Researcher: The target is a globin family profile domain-containing protein from an unclassified Oleiphilus: MGMIESLGSHFDDSYDFILSNDSNFFDSFYTHFFNSSNLIKNAFAYIDMDKQKQMLRESIKHLVKFYCTNKESEYLKTIARHHADKVRADEYMYKLFVDSFIQAIEDTYPNFCEEAALVWRCALKPGIDFMNSYKA

The starting design is a 78-residue minibinder: DDDDDDESSEERRARRKRELREFLDRLSDPDDIDEFARALREAILRRMGGDEDPDTAFRPRRQQMAAFLAFLREILDE

This is the structural model for those sequences.
Amino acid sequence: MGMIESLGSHFDDSYDFILSNDSNFFDSFYTHFFNSSNLIKNAFAYIDMDKQKQMLRESIKHLVKFYCTNKESEYLKTIARHHADKVRADEYMYKLFVDSFIQAIEDTYPNFCEEAALVWRCALKPGIDFMNSYKA
Amino acid sequence: DDDDDDESSEERRARRKRELREFLDRLSDPDDIDEFARALREAILRRMGGDEDPDTAFRPRRQQMAAFLAFLREILDE
Repeated sequence: MGMIESLGSHFDDSYDFILSNDSNFFDSFYTHFFNSSNLIKNAFAYIDMDKQKQMLRESIKHLVKFYCTNKESEYLKTIARHHADKVRADEYMYKLFVDSFIQAIEDTYPNFCEEAALVWRCALKPGIDFMNSYKA
Repeated sequence: DDDDDDESSEERRARRKRELREFLDRLSDPDDIDEFARALREAILRRMGGDEDPDTAFRPRRQQMAAFLAFLREILDE
């Protein structure tokens, strides 16, 4: 059928890959994310990596769900406030987050294609914009 | 010193930019943008177990999605 009909498969397959217990995705993501900014690297330096990976795994689930609900998420508000307070998060930090996310898919996901990258940029966009609105 | 680097970093970036541009060109029609946004919402709902109508919240997403895709096209044009 049409290319747009296959986009659901691109999401499903990549989502299962990213959230698998043995995925190299999280190691790749944090490598890119920390290398993108010394401010980010230093702000997260004291947090245990297993805990960081667990927090990211949960954040991915909430960001993806936010795409469908388009309503306030107490989880995302809590994370956004912590980012603003602890790491002085701004639009640039969230840009680096998304870029590192896509790069990690490209590095690790065997079936990577630009459609999968676009799917994730689109799926993450509303939740990221919501979190950006809570820069106190 | 074998040329086993089949694609330089610069060539890989150029190919991916071209592939993304071609895909975005297919999404320039408003009806295709709507279908894309709905297909992604349906895929997510199947995993999250939601029972919401796939079309109900999709319209605000359509306008935001169209603006975002237009922005991506502009940065690809340098």

How does it sit?

Modeller: Every structure and outcome here is computed, and none is measured. The binder's first helix lies along target E106, E114 and L118. Its second covers target F11, Y67 and C68, with arginines reaching target D12 and D16. Its third meets target N70 and C122. This is our first template, the best design so far.

Researcher: What does L20M+L27R+L45A do to predicted binding?

Modeller: It weakens it, so the template stays. Binder L20, L27 and L45 originally lie by target E114, L118 and C68, respectively. The new design has no reliable pose, so contacts cannot single out a cause.

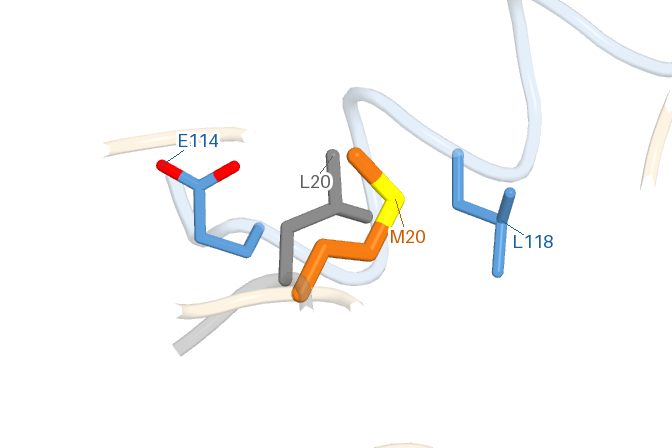
L20M near target E114 and L118, with the old side chain gray, the new orange and target residues blue. In every panel, a dashed line is a polar contact in that particular model; some don't hold up in repeat predictions, and the text doesn't count them.

Researcher: Would L20M+D32A be expected to bind less well than the template?

Modeller: No, better, and it becomes the template. Binder M20 keeps target E114 and adds hydrophobic contact with L118, while binder A32 only grazes target I4. Either could help, and L27R or L45A now looks likelier to explain the previous loss.

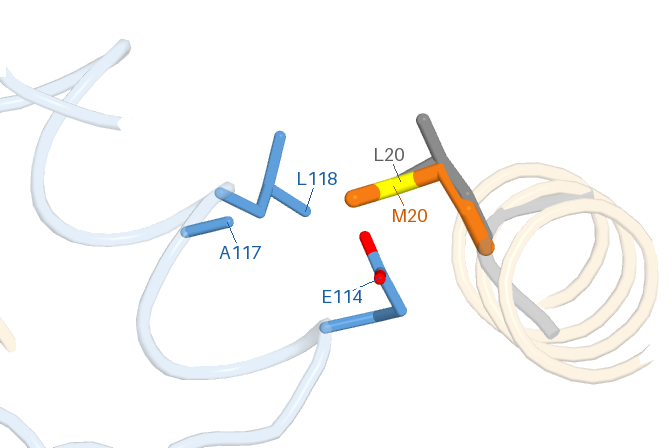
L20M with target E114, A117 and L118.

Researcher: E19A+L45F+P60M: keep or toss?

Modeller: Keep; predicted binding improves. Binder A19 still touches target E114, perhaps relieving repulsion between acids. Binder M60 gains target N70, while binder F45 loosens contact with target C68. The credit cannot be divided.

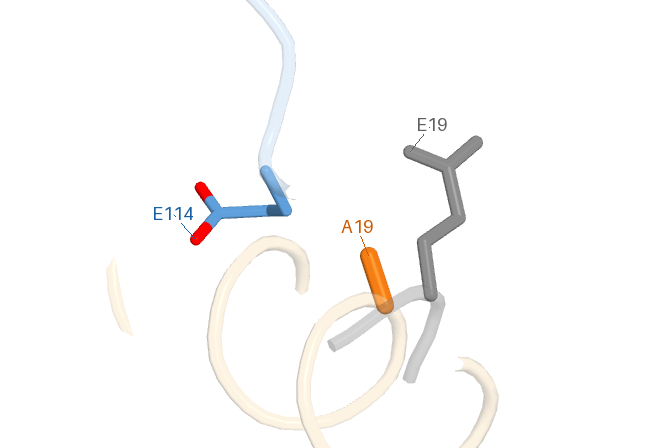
E19A beside target E114.

Researcher: What follows from E35W+I44M?

Modeller: Predicted binding becomes far weaker, so we discard it. In the template, binder E35 touches target I4, and binder I44 nestles among target F11, V64, Y67 and C68. No dependable pose remains, and either replacement could be responsible.

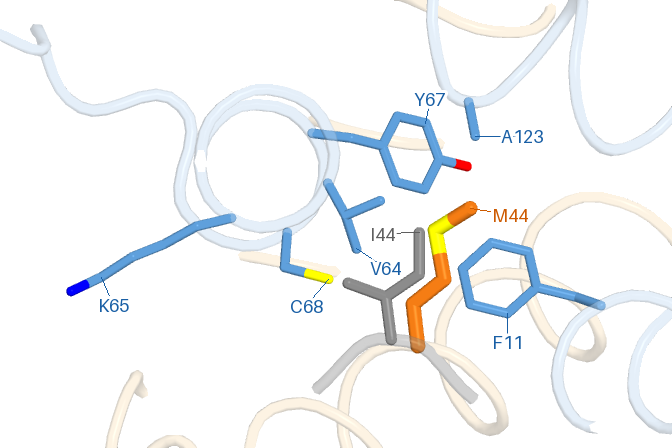
I44M among target F11, V64, Y67 and C68.

Researcher: Would I44E bind less well?

Modeller: Yes, far less well in the prediction, and it is dropped. Its pose is uncertain, but burying a charge in the hydrophobic patch that isoleucine fills is probably costly.

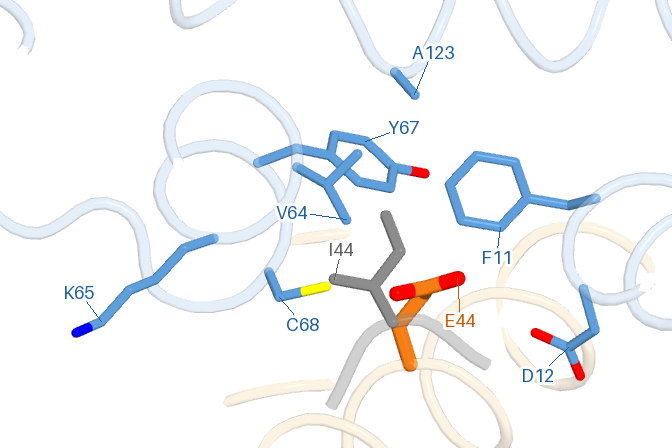
I44E with target F11, D12, V64 and Y67.

Researcher: Keep or toss M48F?

Modeller: Either; predicted binding barely changes, so the template stays. Phenylalanine retains methionine's contacts with target K61, V64 and K65 and adds Y15. Lost hydrogen bonds to target Y67 and C68 may offset that.

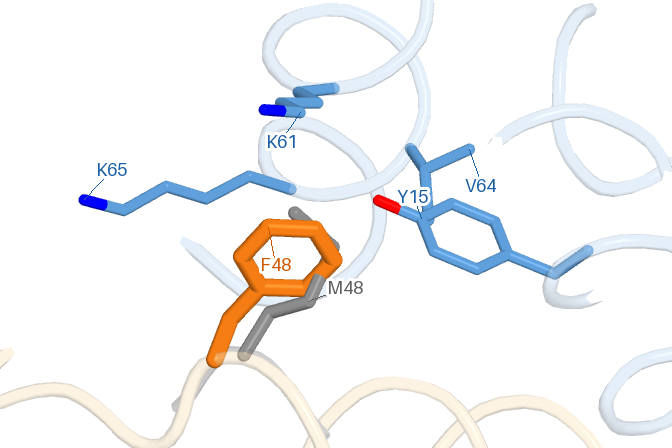
M48F with target Y15, K61, V64 and K65.

Researcher: What effect does E35G+F45M have?

Modeller: Essentially none on predicted binding, and neither is adopted. Binder G35 largely releases target I4, while binder M45 packs more closely on target C68. These changes may be minor or may cancel.

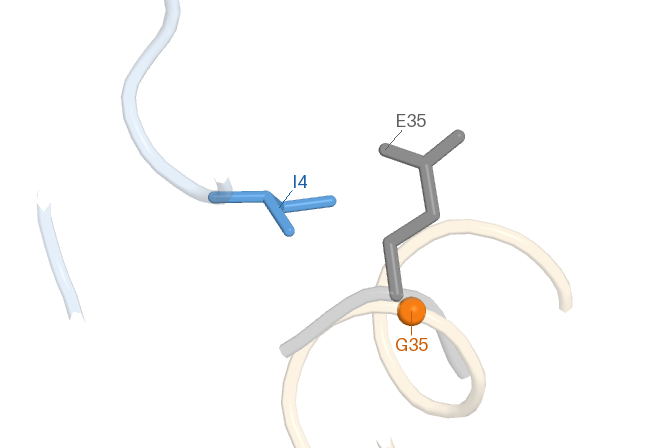
E35G beside target I4.

Researcher: Would A39V+A43T+G49D bind less well?

Modeller: Yes, by prediction, so it is set aside. Binder V39 gains target I4, binder T43 only brushes target G8, F11 and D12, as alanine does, and binder D49 loses a faint touch on target C68. Binder L24 and F36 lose target L118, suggesting disturbed hydrophobic packing.

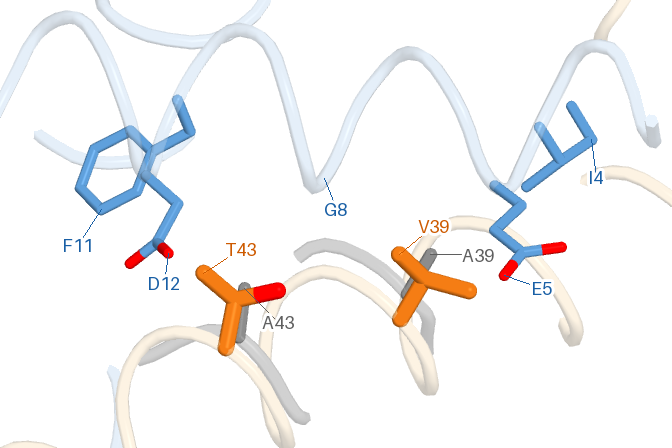
A43T and A39V near target I4, G8, F11 and D12.

Researcher: A57V: keep or toss?

Modeller: Keep; modelled binding improves. Alanine in the binder's third helix scarcely reaches target C68, whereas valine rests against C68 and N70. Filling that space apparently outweighs the hydrogen bonds lost nearby.

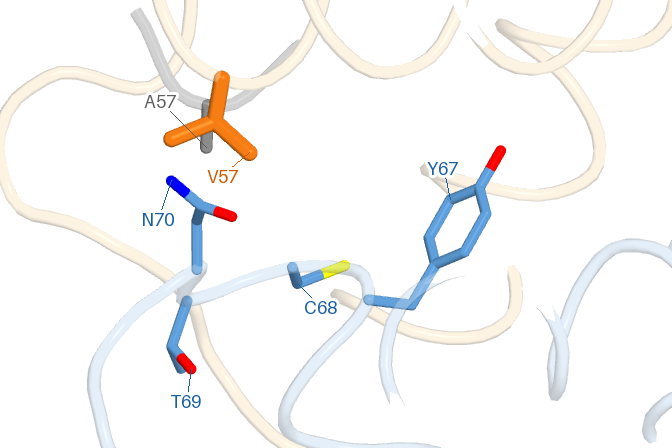
A57V with target Y67, C68, T69 and N70.

Researcher: What is the consequence of R61A?

Modeller: Predicted binding weakens, so arginine stays. It hydrogen-bonds to target N70 and the backbone of F66 and Y67, and packs against P126. Alanine retains only packing on Y67, probably lacking the reach and donors this site needs.

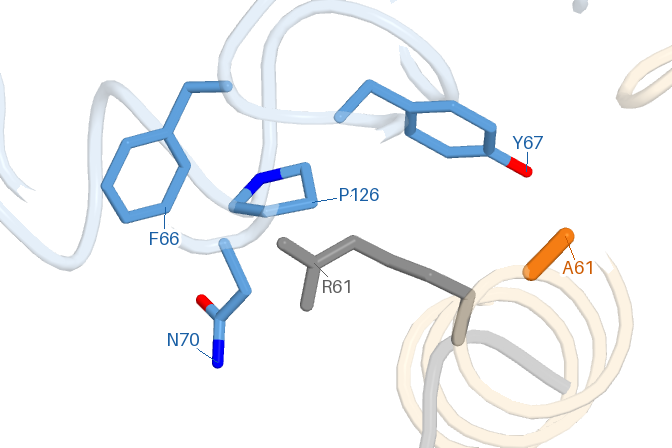
R61A with target F66, Y67, N70 and P126.

Researcher: Would I44V bind less well?

Modeller: Yes, it is predicted to, and isoleucine remains. Valine touches the same target residues, F11, V64, Y67 and C68, but being one carbon smaller, it may fill the patch less snugly.

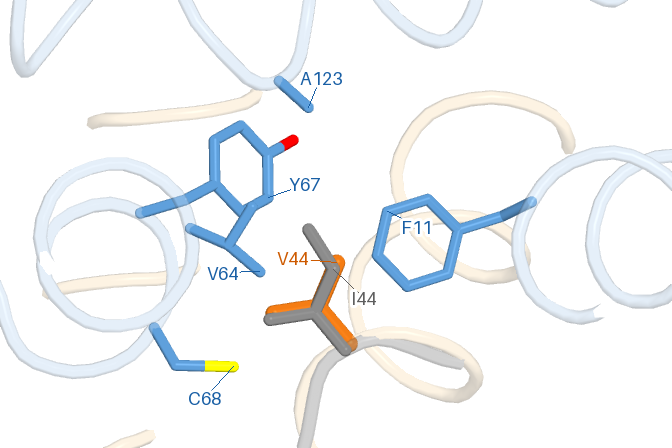
I44V among target F11, V64, Y67 and C68.

Researcher: F58Y: keep or toss?

Modeller: Keep; computed binding improves. Neither ring at this third-helix position steadily touches the target. Binder R61 regains a hydrogen bond to the backbone of target T69, so the benefit may be indirect.

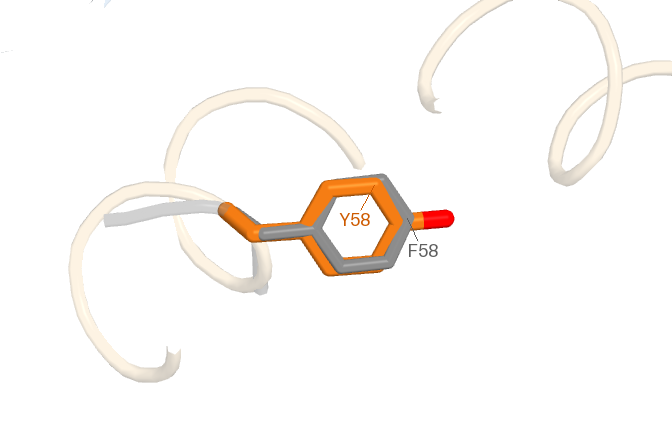
F58Y, with no target residue close enough to draw.

Researcher: What does R47K do?

Modeller: Predicted binding stays about level, and the template is unchanged. Arginine forms salt bridges with target D12 and D16. Lysine keeps the D16 bridge and packs against F11, D12 and Y15, so either positive side chain seems adequate.

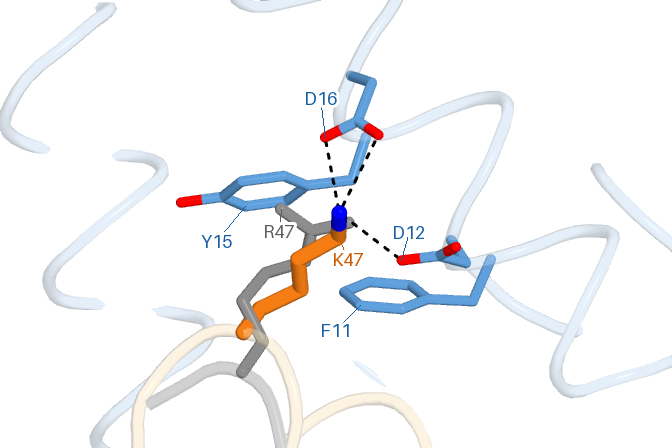
R47K with target F11, D12, Y15 and D16.

Researcher: Would R16A+R47K bind less well?

Modeller: Yes, the prediction is worse, and we drop it. Binder K47 again bridges to target D16. Binder A16 loses arginine's salt bridges to target E106 and E114 and its packing on F112. Since R47K alone is neutral, R16A is the likely cause.

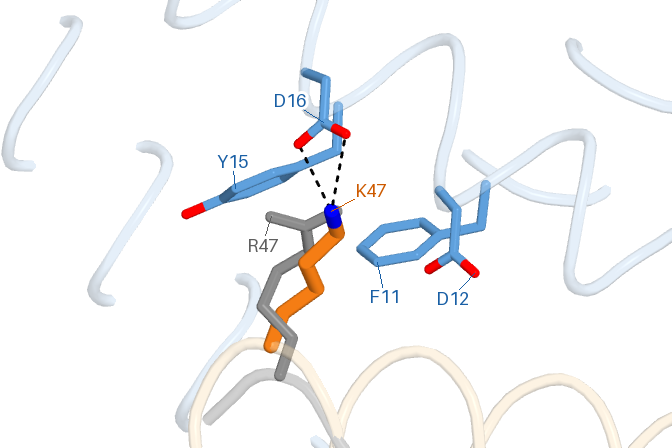
R47K beside target F11, D12, Y15 and D16.

Researcher: D6G+I75T: keep or toss?

Modeller: Keep; predicted binding improves. Binder position 6 is in a loop and 75 in the third helix. Neither holds a target contact before or after, so contacts leave the gain unexplained.

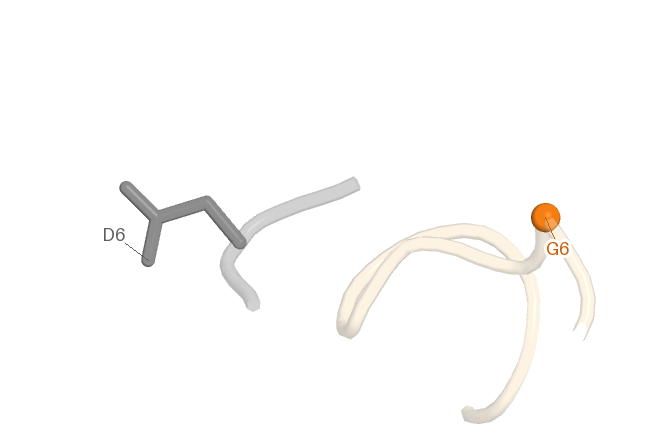
D6G, with the old binder laid onto the new pose and no target residue close enough to draw.

Researcher: What effect does A39G have?

Modeller: Hardly any on modelled binding, so alanine stays. It only skims target I4 and G8, and glycine gives up that seemingly unimportant touch.

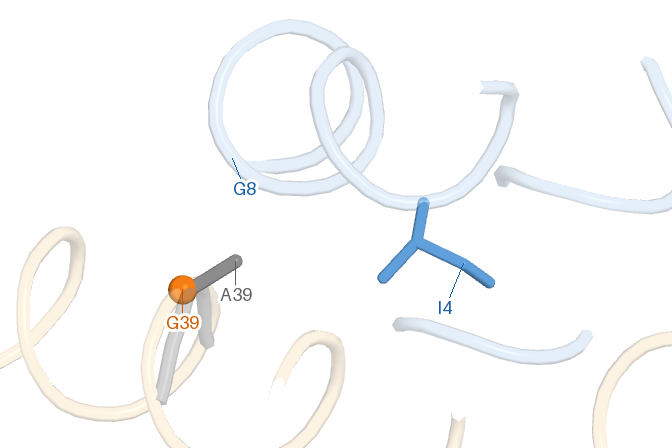
A39G near target I4 and G8.

Researcher: Would F23Y+D77T bind less well?

Modeller: Yes, as modelled, so it is discarded. Binder F23 packs on target L7, E115 and L118. Tyrosine hydrogen-bonds to E115 and touches M3 and E114, but leaves both leucines, possibly a poor trade. Binder position 77 makes no steady contact either way, though it cannot be ruled out.

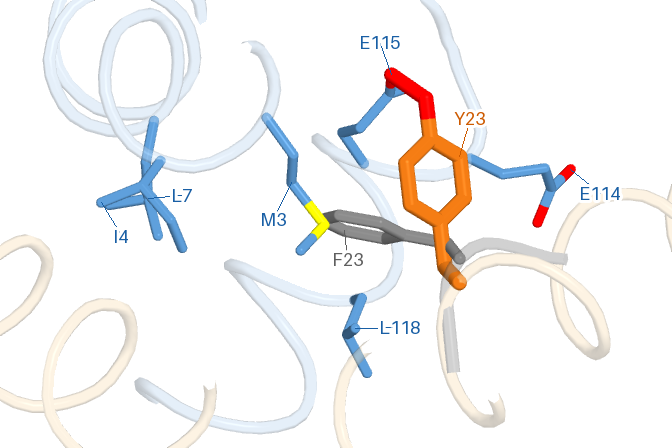
F23Y with target M3, L7, E114, E115 and L118.

Researcher: R21L+F23Y+R47K: keep or toss?

Modeller: Toss; predicted binding worsens. Binder position 21 stays clear of the target, and binder K47 keeps its bridge to target D16. Binder Y23 retains target L118 but again loses L7. That implicates the added hydroxyl, although F23Y never appears alone.

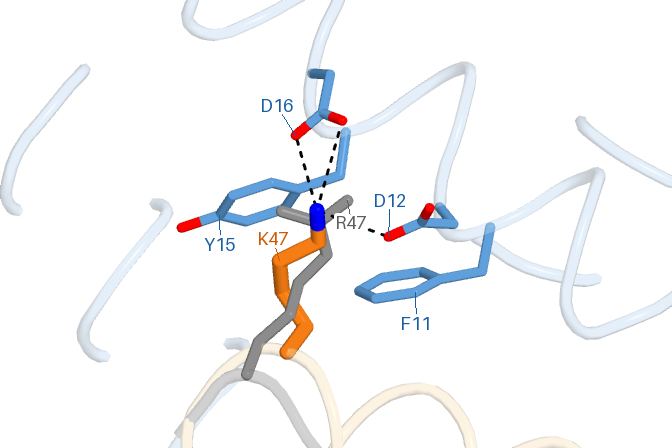
R47K near target F11, D12, Y15 and D16.

Researcher: Which design is best overall?

Modeller: The one carrying D6G+E19A+L20M+D32A+L45F+A57V+F58Y+P60M+I75T, which has a confidently modelled interface and is predicted to bind far better than the start: DDDDDGESSEERRARRKRAMREFLDRLSDPDAIDEFARALREAIFRRMGGDEDPDTVYRMRRQQMAAFLAFLRETLDE

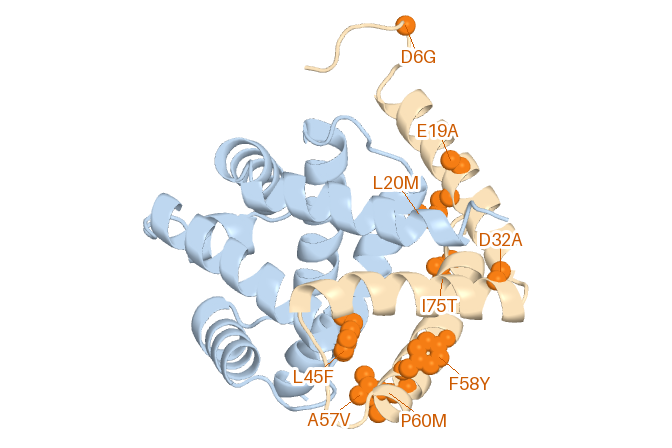
The final complex, target pale blue and binder pale orange, with side chains that differ from the start as orange spheres.

Researcher: What does this target want from a binder?

Modeller: The predictions favor a hydrophobic centre bordered by positive charges. Binder I44 suits the patch around target F11 and Y67, with binder L40 alongside. Binder M20, F23 and F36 cover target L118, and valine beats alanine at binder position 57, against target C68.

Around these, they favor binder R16 for target E106 and E114, arginine or lysine at binder position 47 for target D16, and binder R61 for the target backbone near Y67. Binder position 48 accepts methionine or phenylalanine.

They argue against shrinking binder I44 or making it acidic, against cutting binder R16 or R61 to alanine and, less certainly, against tyrosine at binder position 23.